At the start of a helix on our target sits a lysine that both antibody chains reach, one with an aromatic ring and the other with an opposite charge. The target is small ribosomal subunit protein uS8 from a Candidatus Parcubacteria bacterium, and the binder is an antibody Fv.

Here is the target: MLTDPIADMLTRLKNASRARKDTAVIPHSKEKLAILQILQGAGYVGEITRRGKRVKKRLEVELKYDEGGVPRIEAARRVSRPGQRVYARARTLRSSRRHRRGIAVLSTPQGIQTDEQARKANVGGEVLCEVF

And here is the starting binder: VH: EVKLDETGGGLVQPGRPMKLSCVASGFFVQLFYMNWVRQSPEKGLEWVAQIGLPNFKNETYYSDSVKGRFTISRDDSKSSVYLQMNNLRVEDMGIYYCTGTLVEFNYWGQGTSVTVSS VL: DVVMTQTPLSLPVSLGDQASISCRSSQSILDSDGDNLLRWYLQKPGQSPKVLIYKVSNRYSGVPDRFSGSGSGTDFTLKISRVEAEDLGVYFCSQDLDVPITFGGGTKLEIK

Here is the predicted structure of the unmutated complex.
């Protein structure tokens, strides 16, 4: 039984990256796909391919490495959990320092987006995860 | 404030074309699956077409009843979604809603009326 | 295609009554994470459908807590604990697992 699908996705991304695999395989959901598109736009993952049908539908996610073979994804942390939700207000995002290496991914009424995007849009939301 | 505004409906004769427009504000349309859904007394709510995310090359899907006659498209720079309806039939008559969906988010416009009669 | 069947088609009530509306899917609407992708809507005359509940039981912002959703397998229920005049209208369920997106035929909640 999968109690936190976003946490599962982050674990799969980390494990596949540490094993130096070309791709990670993630059970499909629209929410996970939206998060992966944010990570793709931020340069943490490459191409995202949909495979299979219905309950067997999955996402194949290209993993990235630098010239020395170091995974682009160094760490990934689940923030908001089904049993304990975590939110950030727009003012809190505005006061955050930009010099962090990673990103936070938020669920907002304007869409799923990064903490920087949410700050510029002056909107808060649920903090889904952080990726470094 | 999230808002979807449909325009372009009206009276049209069978066999003729019509183009519907949907202008969105308050959210980023490129992050949403965008749909047209129609409503009639006979069939209730009926999904018509979906256009997917730009990252997947704006894949389009159509109900069997409109496939080959209708075309959904989007212009993200104008925050707009369109439905080109060709060779309209009486059974296409109804109120057409533009909708956007992403997980929990599900946005609906107020609808535009399409009347098909000779 | 997933067929969504609502019962009853008409539900006459008195104000203050509890109301219960059923929606059944012809096949599983579980996604790969085990979530049932079911929504409930209320449509008042002359208006578009308004969202009430997503993923079976989660209320949208602004929806009173007298609305509750439940269900398992292919059987889903919307309950209204104390019907108010503003709750009258036609209720729809929908699934959004894959296209075609499909809707129930509606349940009209009306005064006896």
């Amino acid at each position: 039984m999968l109690t936190d699908p976003i946490a599962d996705m982050l674990t799969r991304l980390k494990n596949a990256s540490r094993a130096r695999k070309d791709t990670a395989v993630i059970p499909h959901s629209k929410e996970k796909l939206a998060i992966l598109q944010i990570l793709q736009g931020a340069g943490y993952v490459g191409e995202i391919t949909r495979r299979g049908k219905r309950v067997k539908k999955r996402l194949e996610v290209e993993l990235k490495y630098d010239e020395g073979g170091v995974p682009r994804i160094e760490a990934a942390r689940r923030v908001s959990r089904p049993g304990q939700r975590v939110y950030a207000r727009a003012r809190t995002l505005r006061s955050s320092r930009r010099h962090r290496r990673g990103i936070a991914v938020l669920s907002t009424p304007q869409g799923i987006q990064t903490d920087e995007q949410a700050r510029k849009a002056n909107v808060g939301g649920e903090v889904l995860c952080e990726v470094f | 404030e999230v808002k979807l505004d449909e325009t372009g409906g009206g009276l049209v004769q069978p066999g003729r074309p019509m183009k519907l427009s949907c202008v969105a504000s308050g959210f980023f349309v490129q992050l949403f699956y965008m749909n047209w859904v129609r409503q009639s007394p006979e069939k209730g709510l009926e999904w018509v077409a979906q256009i997917g995310l730009p990252n997947f090359k704006n894949e389009t899907y159509y109900s069997d009843s409109v496939k080959g006659r209708f075309t959904i498209s989007r212009d993200d720079s104008k925050s707009s979604v369109y439905l080109q309806m060709n060779n309209l039939r009486v059974e296409d008559m109804g109120i057409y809603y533009c909708t956007g969906t992403l997980v929990e988010f599900n946005y609906w416009g107020q609808g535009t009326s399409v009347t098909v009669s000779s | 295609d997933v067929v969504m069947t609502q019962t009853p088609l008409s539900l006459p009530v008195s104000l203050g009554d509890q109301a219960s509306i059923s929606c059944r899917s012809s096949q599983s609407i579980l996604d790969s994470d085990g979530d049932n992708l079911l929504r409930w809507y209320l449509q008042k005359p002359g208006q578009s459908p308004k969202v009430l509940i997503y993923k079976v039981s989660n209320r949208y912002s602004g929806v009173p807590d007298r609305f509750s959703g439940s269900g398992s397998g292919t059987d889903f229920t919307l309950k209204i604990s104390r019907v108010e005049a503003e709750d009258l209208g036609v209720y729809f369920c929908s699934q959004d697992l894959d296209v075609p997106i499909t809707f129930g035929g509606g349940t009209k909640l009306e005064i006896k």

H: and L: mark the heavy and light chains, each numbered sequentially; residues without a prefix belong to the target. Our lysine is K30. Every structure and outcome we discuss is computed, and none is measured. Each candidate is compared with the parent sequence, the best design up to that point.

## Candidate 1: Two heavy-chain loops

We begin with H:L31N + H:F56V. In CDR-H1, the leucine rests against G111, while the CDR-H2 phenylalanine covers L33, I48 and R50.

This candidate is predicted to bind far more tightly and becomes the parent sequence. The asparagine hydrogen-bonds to Q37. The valine keeps only L33, but H:L53 now meets L33 and A34, and H:F32 gains Q110. A polar partner for Q37 may help, as may a closer fit against the helix; we cannot divide the credit.

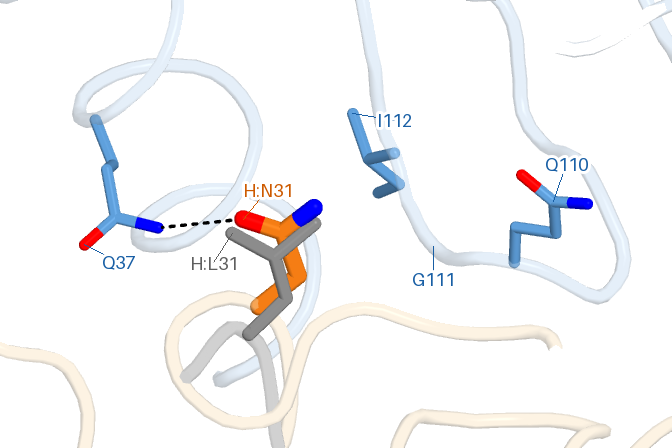
H:L31N is shown near Q37, Q110 and G111, with the old side chain gray, the new one orange and target residues blue. Each close-up shows one of several predicted models, with close polar atoms joined by dashes; the text counts only contacts that most of the models share.

## Candidate 2: Tryptophan at the helix

Now consider H:N55W + L:L97Q. The CDR-H2 asparagine hydrogen-bonds to the L33 backbone and nestles among L33, Q37 and I48. The CDR-L3 leucine only grazes R54.

The pair comes out far behind in the prediction. Tryptophan bonds to Q37 and glutamine to R54, yet the links from H:55 to L33 and I48 vanish, and H:P54 loses Q37. The large ring probably fits poorly here, though it is not tested alone.

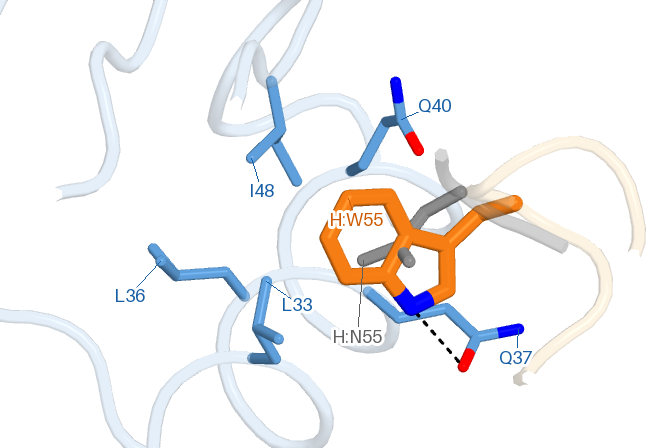
H:N55W is shown with L33, Q37 and I48.

## Candidate 3: The serine of CDR-L1

L:S32W replaces a serine that touches P27 and hydrogen-bonds to the backbone of V55 and K57.

The edit is expected to reduce affinity. Tryptophan spreads over P27, K56, K57 and R58, but both backbone bonds are gone. Extra surface apparently cannot repay the loss of a small, well-placed polar residue.

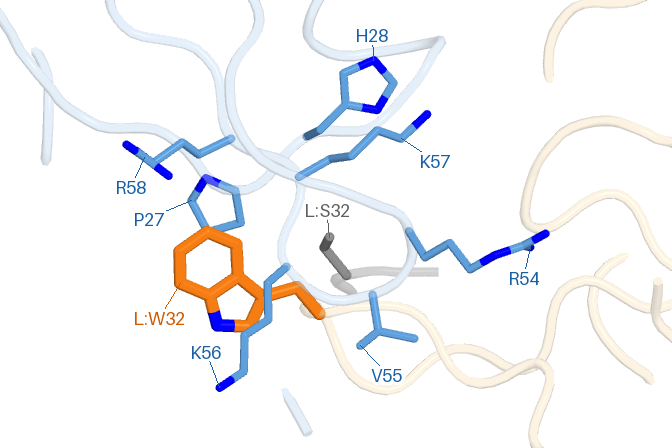
L:S32W is shown beside P27 and the stretch from R54 to R58.

## Candidate 4: A hydroxyl and a proline

In H:F32Y + H:L102P, we change a phenylalanine lying over Q110 and G111, and a CDR-H3 leucine touching K30, A34 and I112.

Predicted binding is much weaker. Tyrosine bonds to the Q110 backbone in place of the ring's packing, and proline finds no lasting partner. H:Y33 also loses K30, despite gains elsewhere in CDR-H1. Removing a leucine that bridges helix and strand is a plausible cost, but either edit could contribute.

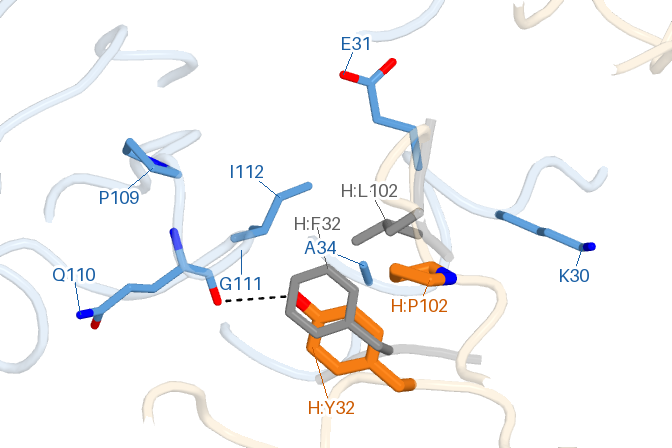
H:F32Y + H:L102P is shown with K30, A34, Q110, G111 and I112.

## Candidate 5: Two aromatic replacements

Next is H:E59W + H:F105H. The glutamate forms a salt bridge with R50, and the CDR-H3 phenylalanine leans on T108 and P109.

We get a poorer predicted binder. Tryptophan merely brushes R50, while histidine swaps the packing for a bond to the T108 backbone. Losing the charge pair, the nonpolar cover on P109, or both could explain this.

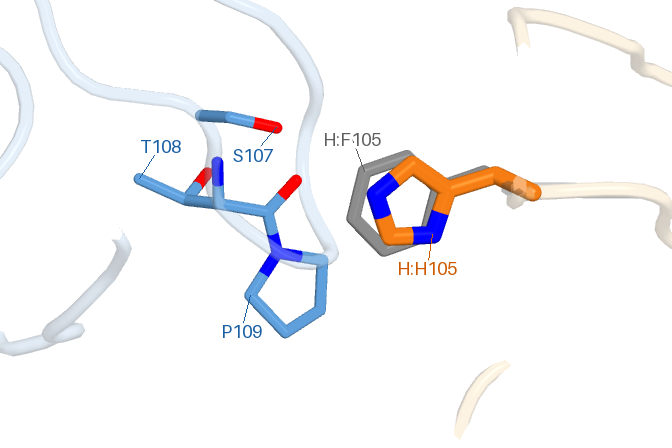
H:F105H is shown with S107, T108 and P109.

## Candidate 6: One more carbon in CDR-H2

H:V56L lengthens the valine that touches L33.

This single edit is predicted to improve binding, and we carry it forward. Leucine keeps L33 and extends to I48, T49 and R50. It likely suits this hydrophobic patch by reaching from helix to strand. The original phenylalanine also spanned that distance, but we have no direct comparison with it.

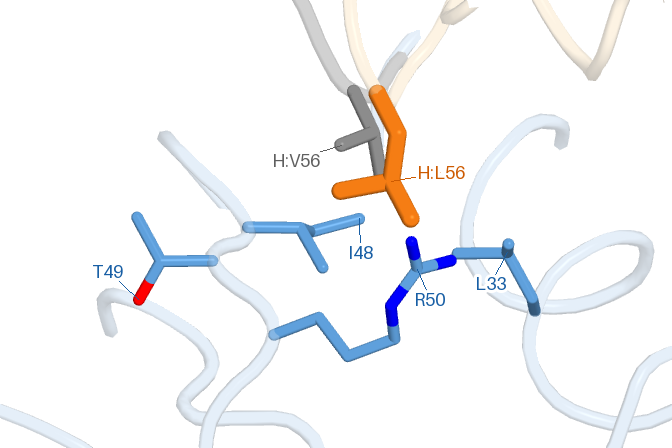
H:V56L is shown with L33, I48, T49 and R50.

## Candidate 7: Neighbors in CDR-H2

Take H:P54G + H:N55F. The proline sits against Q37; the asparagine touches L33, Q37 and I48, with hydrogen bonds to the first two.

This combination is predicted to impair binding severely. The binder shifts, glycine makes no stable contact, and phenylalanine only skims Q37. Even H:L56 loses I48 and R50. A more flexible backbone beside a bulky ring may unseat the loop.

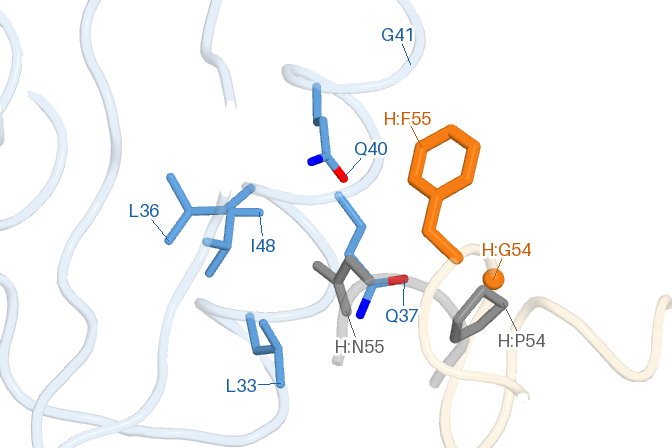
H:P54G + H:N55F is shown near L33, Q37 and I48.

## Candidate 8: Acids at the rim

H:Q30E + L:L30E alters two peripheral residues, in faint contact with Q37 and V55 respectively.

The candidate comes out behind in the prediction. Both glutamates remain marginal, and neither finds a salt bridge. Elsewhere, H:L56 loses I48, and H:N31 loses the bond it makes to the Q110 backbone in the parent's model. The edited residues' own contacts do not explain the drop.

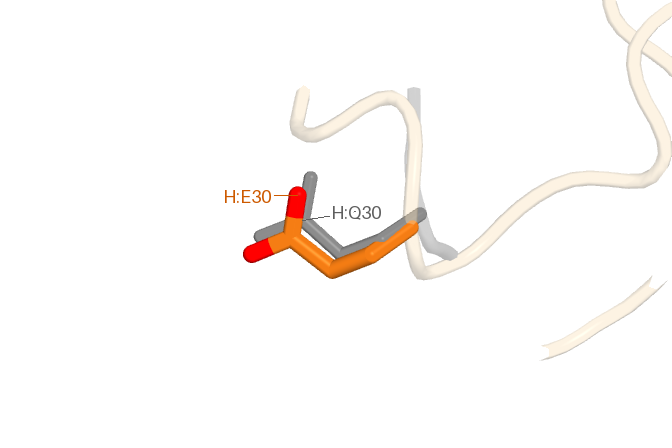
H:Q30E is shown with no target residue close enough to draw.

## Candidate 9: CDR-H1 and CDR-L3

With H:F27H + L:L97E, we replace a phenylalanine touching Q110 and the leucine at the edge of R54.

The result is a better predicted binder, and both edits enter the parent sequence. Histidine has no persistent contact, while glutamate forms a salt bridge with K57. H:V2 also gains P109, and L:D96 a backbone bond to K30. An acid suits this basic loop, although this pair alone cannot establish which edit helps.

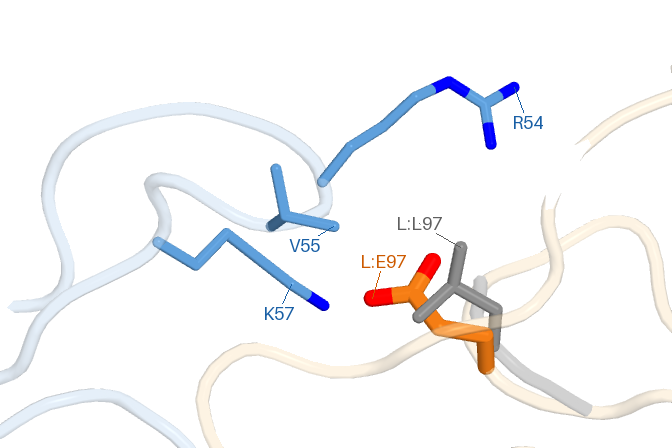
L:L97E is shown with R54, V55 and K57.

## Candidate 10: Serine at the helix

H:N55S shortens the asparagine that bonds to L33 and Q37 and touches I48.

Predicted binding is essentially unchanged, so we keep asparagine. Serine gives up L33 and I48 but holds Q37 through both backbone and side chain, and H:K57 gains a salt bridge with E47. Alongside the tryptophan and phenylalanine candidates, this suggests that the position prefers something small and polar.

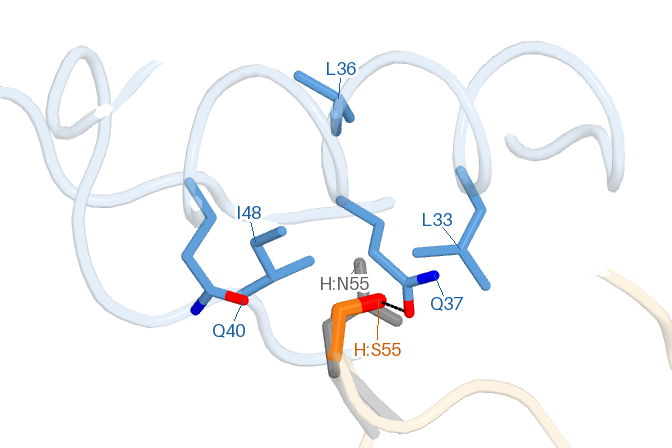
H:N55S is shown with L33, Q37 and I48.

## Candidate 11: Replacing two acids

Our edits here are H:E104H + L:D33N. The CDR-H3 glutamate lightly touches S107, and the CDR-L1 aspartate lies against P5 while pairing with K32.

Affinity is expected to fall sharply. Neither replacement holds a contact, the binder changes position, and H:N55 loses its bond to L33. The K32 salt bridge may anchor the light chain, though the histidine could also be responsible.

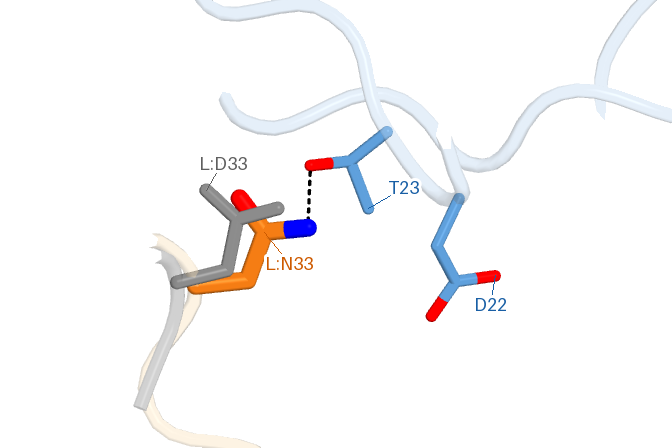
L:D33N is shown near D22 and T23, with the old binder laid onto the new pose.

## Candidate 12: The end of CDR-H3

H:Y107M removes a tyrosine that hydrogen-bonds to the backbone of P109.

On its own, this edit puts the candidate far behind in the prediction. Methionine has no hydroxyl to donate that bond and makes no sustained contact. We can infer that the tyrosine matters greatly, probably because its rigid ring holds a donor at the right spot.

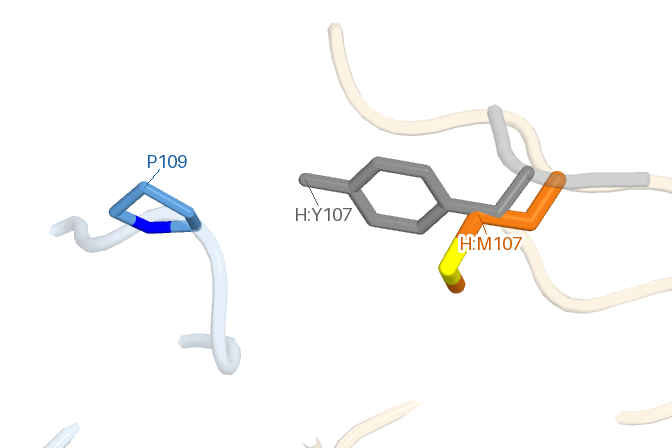
H:Y107M is shown beside P109.

## Candidate 13: Beside the lysine

H:Y33L + L:G34E changes the tyrosine resting on K30 and a CDR-L1 glycine just within reach of M1.

This design is predicted to bind more weakly. Leucine still meets K30 and glutamate now lies against M1, while H:V2 loses P109. The contacts offer little explanation; perhaps the lysine prefers a ring, or the light-chain loop needs glycine's flexibility.

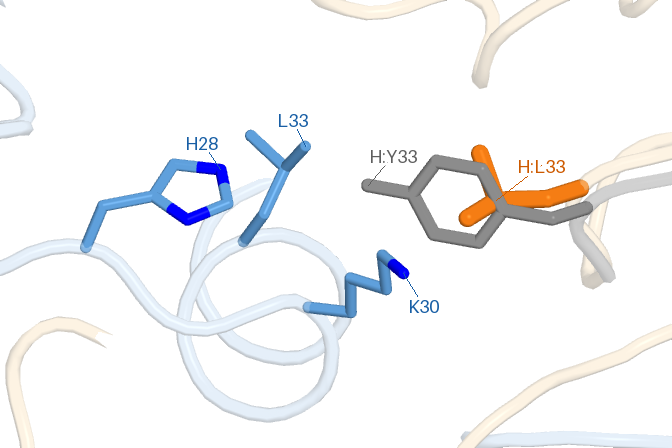
H:Y33L is shown with H28, K30 and L33.

## Candidate 14: Revisiting CDR-L3

L:E97L restores the original leucine in place of the glutamate paired with K57.

The reversal is predicted to impair binding. Leucine makes only glancing contact with R54 and K57. Because H:H27 stays in place, this isolates the glutamate's benefit, most likely from its salt bridge. The histidine's own value remains unknown.

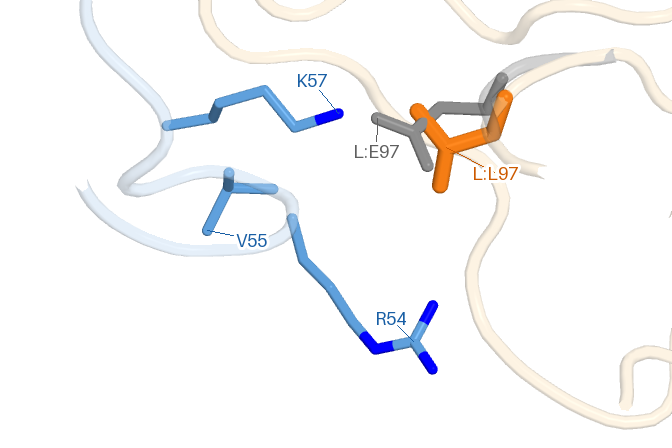
L:E97L is shown with R54, V55 and K57.

## Candidate 15: A shorter acid

H:E59D trims one carbon from the glutamate paired with R50.

The prediction comes out about level, and glutamate stays. Aspartate preserves the salt bridge, although H:N55 loses its hold on L33 and I48. Charge seems to matter more than length here, consistent with the poorer candidate carrying tryptophan.

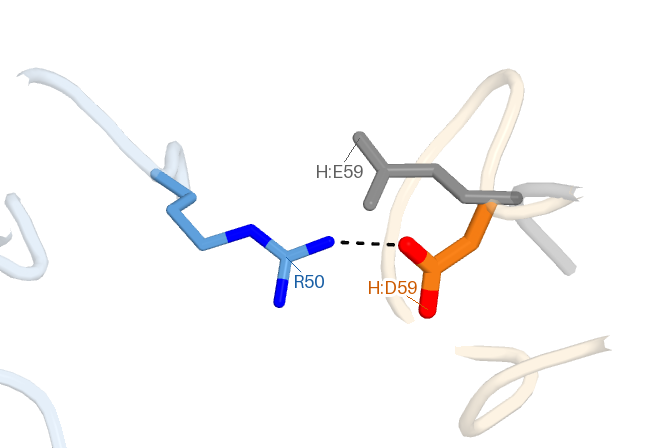
H:E59D is shown with R50.

## Candidate 16: Neighbors in CDR-H1

H:N31L + H:F32S replaces the asparagine bonded to the Q110 backbone and the phenylalanine covering Q110 and G111.

This is a much poorer predicted binder. The pose moves, leaving leucine just brushing Q37 and serine against L33. H:Y33 leaves K30 for H28, L33 and R50, and H:F28 loses Q110. Together, the edits probably release CDR-H1 from the target loop.

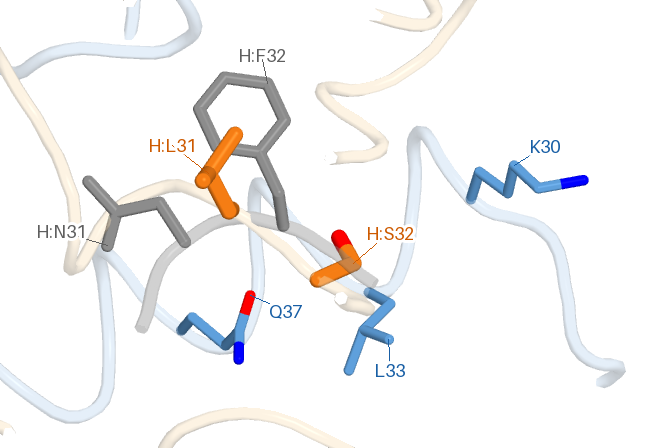
H:N31L + H:F32S is shown near K30, L33 and Q37, with the old binder laid onto the new pose.

## What the predictions favor

The best design is candidate 9, which carries H:F27H + H:L31N + H:F56L + L:L97E relative to the start. It is predicted to bind far more tightly than the starting antibody, with a confidently modelled interface.

Here is its sequence: VH: EVKLDETGGGLVQPGRPMKLSCVASGHFVQNFYMNWVRQSPEKGLEWVAQIGLPNLKNETYYSDSVKGRFTISRDDSKSSVYLQMNNLRVEDMGIYYCTGTLVEFNYWGQGTSVTVSS VL: DVVMTQTPLSLPVSLGDQASISCRSSQSILDSDGDNLLRWYLQKPGQSPKVLIYKVSNRYSGVPDRFSGSGSGTDFTLKISRVEAEDLGVYFCSQDEDVPITFGGGTKLEIK

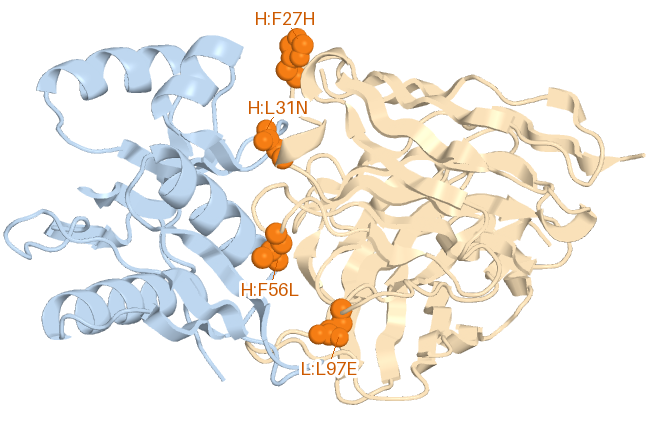
The final complex is shown with the target pale blue, the binder pale orange and side chains that differ from the start as orange spheres.

Single edits give us the firmest lessons. The predictions favor tyrosine at H:107 for the P109 backbone, leucine over valine at H:56 for the L33 and I48 patch, and glutamate at L:97 for K57. They prefer serine to tryptophan at L:32, and accept asparagine or serine at H:55 and either acid at H:59.

Paired edits, less decisively, support H:N31 and H:F32 along Q110 and G111, H:P54 at Q37, H:L102 between helix and strand, H:F105 on P109, and L:D33 opposite K32. The lysine we began with stays held by H:Y33, H:L102 and L:D96.

In these models, then, the target wants acids that reach its basic side chains, hydrophobic cover on its nonpolar patches, and hydrogen bonds to its exposed backbone. The predictions argue against bulky rings at H:55 or L:32, against giving up established salt bridges, and against adding rim charges that have no partner.